# Mutating a nanobody against thioredoxin-dependent peroxiredoxin

The target is thioredoxin-dependent peroxiredoxin: MLKVGSELPDIETIDHNGNKINLRDFIGKPTVIYFYPMDDTPGCTKEACSFRDNIDKFKGVNIVGVSTQGVESHQKFIKKYNLNFTLIADKDKKVCKKFGVLKPSGFAKRTTFIFDEKGILRFVFPEVNPEGHAEEVLDKLKELKLLKS

The starting nanobody, numbered sequentially along its chain, is: EVQLVESGGGLVQPGGSLRLSCAASGFTFSTYSMAWFRQAPGKEREGVSGINTANEVTYYADSVKGRFTISSDNAKNTVYLQMNSLRPEDTAVYYCARGSPGLPRKLRPSNYDYWGKGTLVTVSS

Predicted starting complex, target first:
């Protein structure tokens, strides 16, 4: 699993619109990267909707969800639940492998990483309970002084 | 019915400033990203700046960083583009566009489903 103090990995991947991006494109702002097993399952939906409902509290913070499903699945998930943040389609599993969160099943372990504006890993939630997770991430960002008032 | 109405274009001297506005209606403003594109004569439409209106995360094309500032007023369903230190190469029709939530890192026209009619900005001596 990626260690606190590590840099945002130099990995090219694909966003939910099918655009090639590099994870380091998020440097410049604090970034929350949360991994979840599968689109449109009860726990994953609860977690995504919690971030959606609290998004206005994450001022100037990138919120990025990652699963091993593709662009088409993410588009359906976003549309169904009116999600308002970026999803990464990690079909080749490179991002999950680099972060050390890929399970033998081929799905991501529910894990959340907080990077600061310089792209340095500041905190990890290694085993996430979907209930209340967006709020605990928000509290951690405040503790780390990564939220602007 | 989704509507995007740009305003604030005009003729300005090099080094001058303009502020563009985009009034949006017909959708829940805070659940979408908004962007400014521009098209000069004989050129393809290119992304200028984008904003996630929900948390104010922004993107800028390299050619405008430090000179242009995108912002939103969610109470008025309006996106602004403050353009400073204008150059002749900034001359274009500027379009407001609505895109999917979660600001994409590259502003491609195909990712935007509704467009305004545009406002002309001319930068000339």

All structures and outcomes here are computed predictions rather than measurements.

## 1. R108K

Problem: In the binder's CDR3, R108 rests against target N19 and hydrogen-bonds to it. Does the R108K variant retain less predicted affinity than the starting design?

Solution: Yes, it is predicted to retain less, so the starting design remains the current lead. The variant has no reliable pose. Lysine keeps the charge, which suggests that arginine's reach or hydrogen-bonding geometry matters.

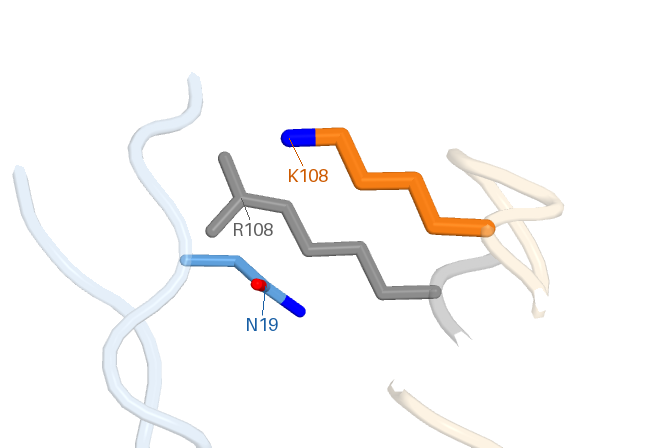
R108K beside target N19, with the old side chain gray, the new one orange and the target blue. Here and below, any dashes link polar atoms that lie close in one sampled model; a bond that most other predictions lack is treated as absent in the text.

## 2. G102F

Problem: Binder G102, in CDR3, grazes target H16, N84, F85 and T86. Does G102F leave the target more firmly bound?

Solution: No, far less firmly in the prediction. No convincing pose emerges, probably because there is no room for an aromatic ring.

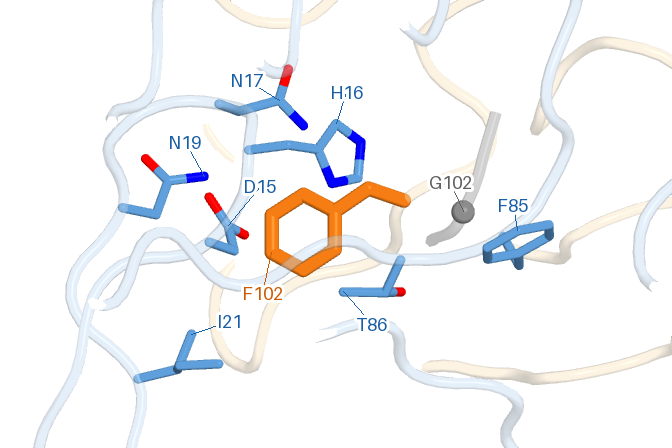
G102F laid onto the earlier pose, near target H16, N17, F85 and T86.

## 3. K106P

Problem: Binder K106, in CDR3, only brushes target N19. Should I expect K106P to boost binding?

Solution: Yes, a boost is predicted, and this variant becomes the current lead. P106 makes no lasting target contact, but binder E56 now packs against target K59, binder L103 against target N17, and binder P104 against target F26. Binder N111 stops packing against target N17. Proline may stiffen the loop in a shape that presents its neighbours better.

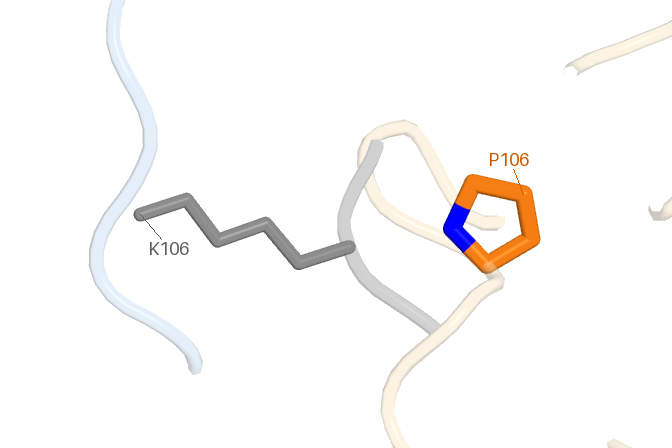
K106P, with the old binder laid onto the new pose and no target residue close enough to draw.

## 4. P101N

Problem: Binder P101, in CDR3, lies against target N84, and its backbone hydrogen-bonds to target H16. Would swapping the current lead for the P101N variant improve our hit?

Solution: No, a large setback is predicted, with no dependable pose. Flexible, polar asparagine probably cannot replace a ring that both shapes the loop and supplies a packing surface.

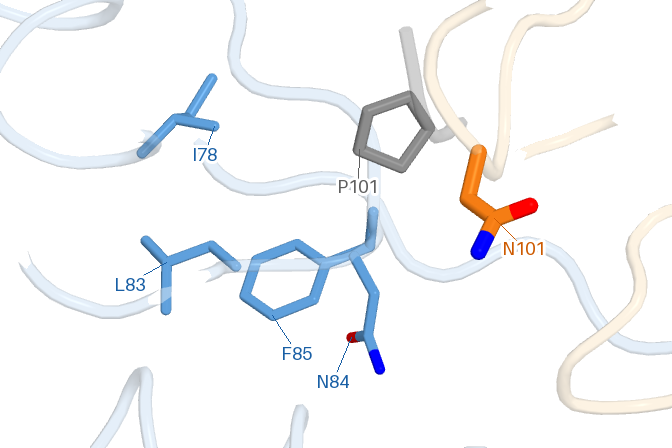
P101N beside target I78, L83, N84 and F85.

## 5. G102T

Problem: In the current lead, the backbone of G102 hydrogen-bonds to T86 on a target strand. Weaker or stronger: the binder with G102T?

Solution: Much weaker, as modelled, and its placement is uncertain. Even this modest branched side chain may crowd the backbone contact or restrict a turn that glycine allows.

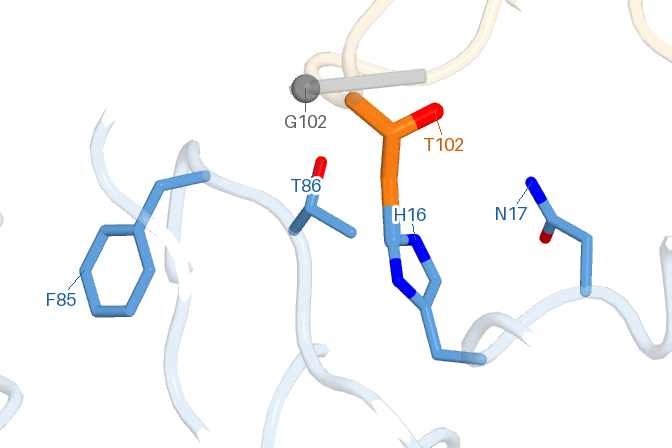
G102T beside target H16, N17, F85 and T86.

## 6. R105D

Problem: Binder R105, in CDR3, lies across target I21 and D25, forming a salt bridge with the latter. Is R105D expected to enhance or reduce affinity?

Solution: It is expected to reduce it sharply, and no trustworthy pose results. Aspartate would likely repel target D25 and be too short to cover I21.

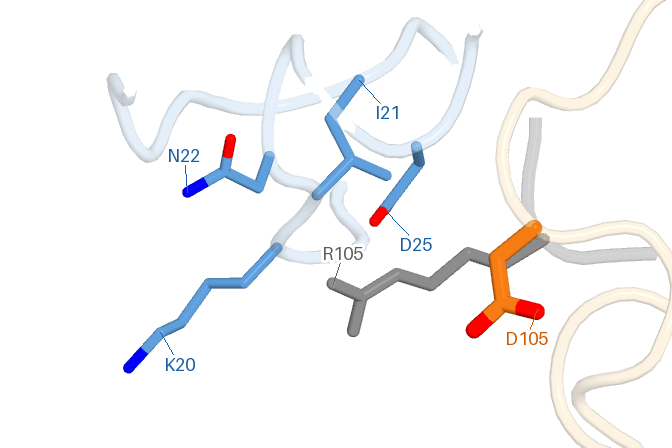
R105D beside target K20, I21, N22 and D25.

## 7. V57T

Problem: Binder V57, in CDR2, nestles against target loop residues K29, G60 and V61. Does the V57T variant retain less predicted affinity than the current lead?

Solution: Yes, it is computed to retain far less, with no settled pose. The two side chains are similar in shape, so the likely cost is a hydroxyl where nonpolar contact is preferred.

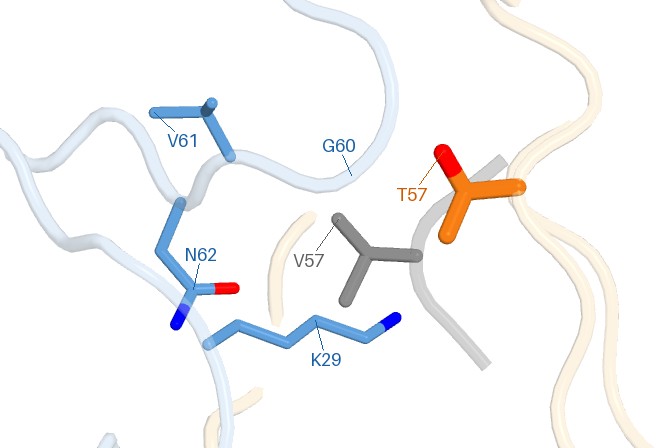
V57T beside target K29, G60, V61 and N62.

## 8. G102K

Problem: Binder G102 holds target T86 through a backbone hydrogen bond. Would G102K leave the target more firmly bound?

Solution: No, predicted binding is far less firm, and the binder cannot be placed reliably. Aromatic, polar and charged replacements all fare badly, pointing to a need for glycine's small size or backbone freedom.

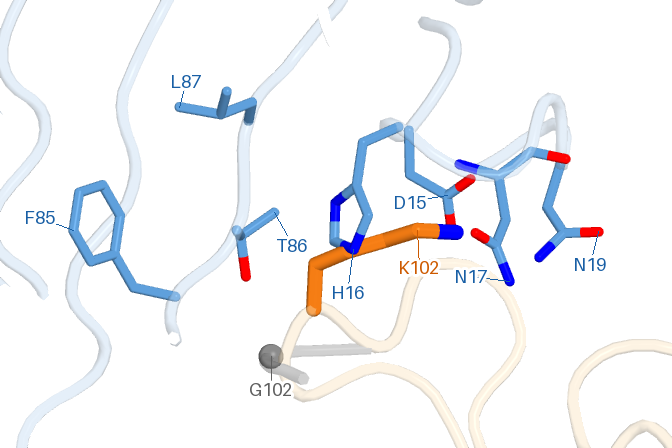
G102K laid onto the earlier pose, near target D15, H16, N17 and T86.

## 9. S110E

Problem: Binder S110, in CDR3, has no consistent contact with the target. Should I expect S110E to boost binding?

Solution: Yes, a boost is predicted, and S110E joins K106P in the current lead. Glutamate forms no stable contact either, although binder A54 now packs against target N84. The contacts do not clearly explain the gain.

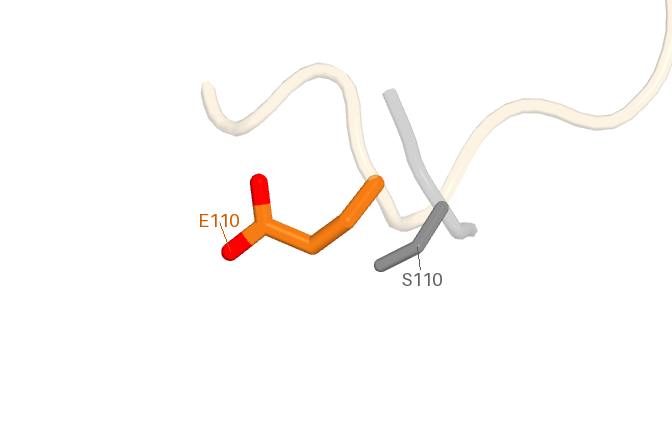
S110E, with no target residue close enough to draw.

## 10. S100Q

Problem: Binder S100, in CDR3, hydrogen-bonds to N17 in a target loop. Would trading the current lead for the S100Q variant improve our hit?

Solution: No, it is a predicted setback. Glutamine leans on target N17 without the hydrogen bond, and binder N111 loses its own bond to that residue. The longer side chain may disturb the local fit.

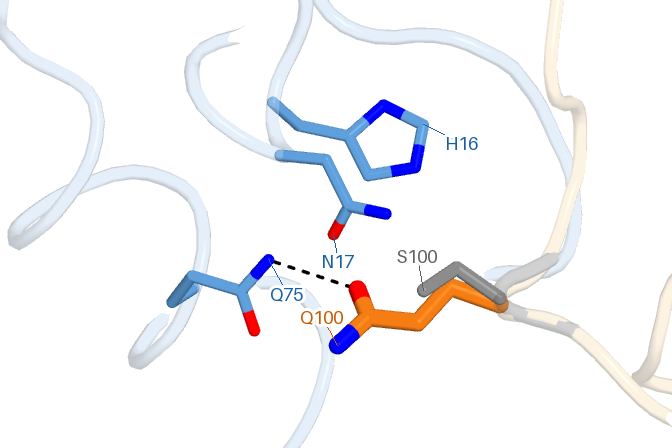
S100Q beside target H16, N17 and Q75.

## 11. N55R

Problem: Binder N55, in CDR2, packs against target I55, shares a backbone-to-backbone hydrogen bond with target G60, and bonds to the backbone of target V61. Weaker or stronger: the binder with N55R?

Solution: Far weaker by prediction, with no credible pose. Arginine is probably too long to reproduce asparagine's close fit against the target backbone.

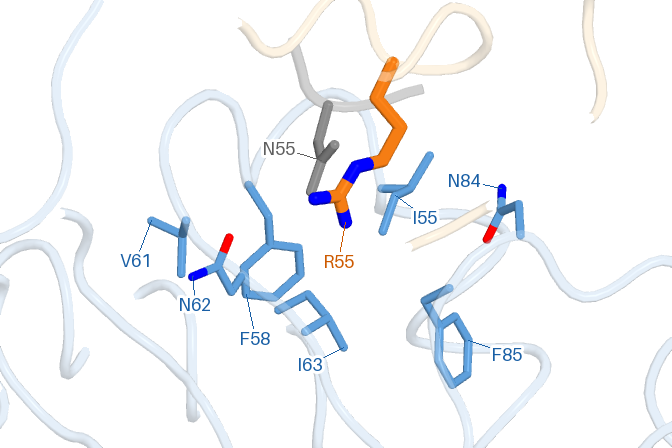
N55R beside target I55, F58, V61 and N62.

## 12. R105G

Problem: Binder R105 still covers target I21 and D25 and forms its salt bridge. Is R105G expected to be affinity-enhancing or affinity-reducing?

Solution: It is expected to be strongly reducing. Glycine only skims target D25. Binder P101 also loses its hydrogen bond to target H16, and binder P104 its packing against target D15 and T86. Arginine therefore seems to anchor the surrounding loop.

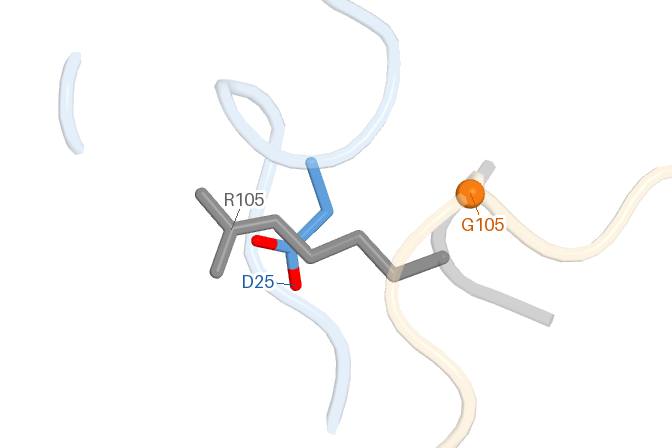
R105G near target D25, with the old binder laid onto the new pose.

## 13. Y59R and S100A

Problem: Binder Y59, in CDR2, lightly touches target N62, while binder S100 hydrogen-bonds to target N17. Does the variant with Y59R and S100A retain less predicted affinity than the current lead?

Solution: No, it is predicted to hold more, and both mutations are carried forward. Binder R59 hydrogen-bonds to the backbone of target D25, while binder A100 just brushes target H16 and N17. Binder V57 loses its packing against target K29. Arginine's reach may help, and alanine may fit where glutamine does not, but neither mutation can be credited alone.

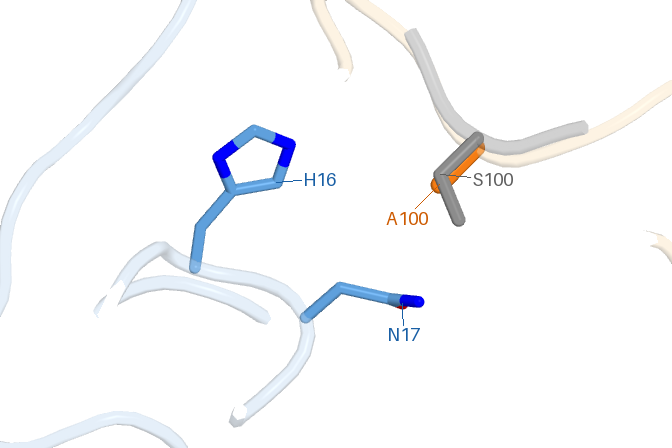
S100A beside target H16 and N17.

## 14. R105L

Problem: Binder R105 now hydrogen-bonds to the backbone of target K20, besides its packing and salt bridge at target I21 and D25. Does R105L leave the target more firmly bound?

Solution: No, much less firmly, as computed. Leucine rests on target F26 instead. Binder L103 moves from target N17 to F26 and N62, and binder N55 gains a hydrogen bond to the backbone of target F58. Binder R59 and G102 lose their bonds to target D25 and T86, respectively. Hydrophobic packing apparently cannot replace arginine's charge and reach.

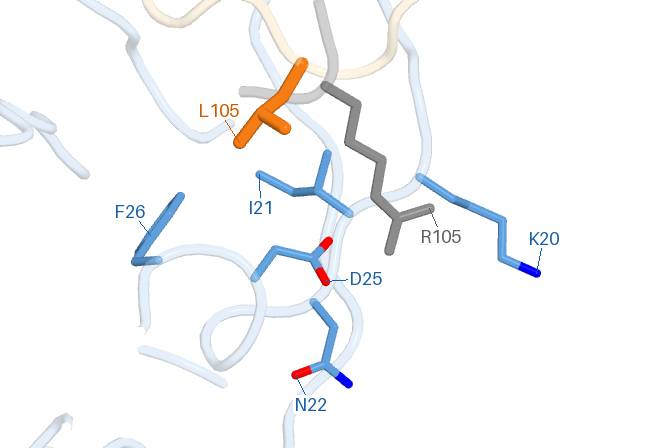
R105L beside target K20, I21, D25 and F26.

## 15. N111K

Problem: Binder N111, in CDR3, hydrogen-bonds to target N17 and N19. Should I expect N111K to boost binding?

Solution: No, expect a steep decline, with no well-defined pose. Asparagine both donates and accepts hydrogen bonds, whereas the longer lysine side chain only donates, which probably suits these target amides poorly.

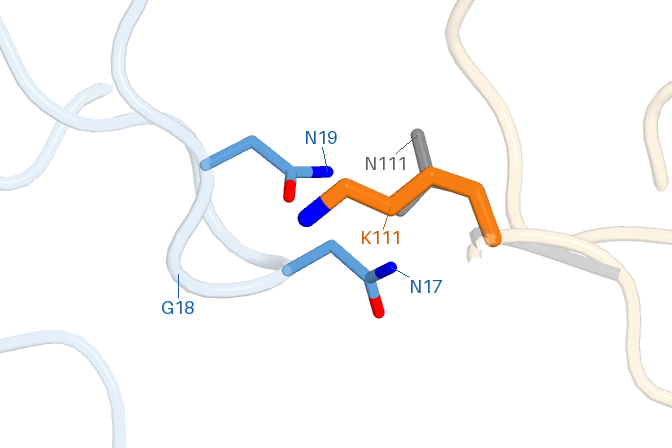
N111K laid onto the earlier pose, near target N17, G18 and N19.

## What this target wants from a binder

The best design carries Y59R, S100A, K106P and S110E. It is predicted to bind far better than the start, through a confidently modelled interface.

Its sequence is: EVQLVESGGGLVQPGGSLRLSCAASGFTFSTYSMAWFRQAPGKEREGVSGINTANEVTRYADSVKGRFTISSDNAKNTVYLQMNSLRPEDTAVYYCARGAPGLPRPLRPENYDYWGKGTLVTVSS

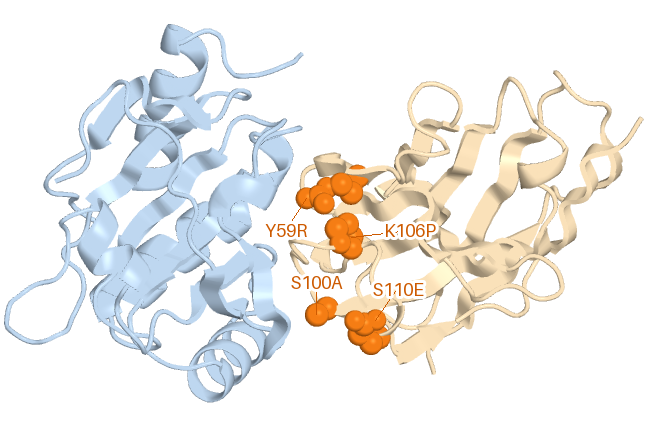
The whole final complex, with the target pale blue, the binder pale orange and the mutated side chains as orange spheres.

In CDR3, the predictions favor proline at 101 and glycine at 102, whose backbones bond to target H16 and T86. Nonpolar binder L103 and P104 add packing, the latter against target D15, I21, F26 and T86. Arginine is favored at 105, where it pairs with target D25, and at 108, which now reaches the backbone of target K20. Asparagine at 111 suits target N17 and N19. Proline at 106 and glutamate at 110 appear to help indirectly.

In CDR2, they favor asparagine at 55 against the target backbone and nonpolar valine at 57, alongside packing by binder A54 and a salt bridge from binder E56 to target K59. Arginine at 59 is supported only in combination with alanine at 100.

The predictions argue against adding a side chain at binder position 102, removing the ring at 101 or the positive charge at 105, making 57 polar, putting lysine at 108, and lengthening the side chains at 55, 100 or 111.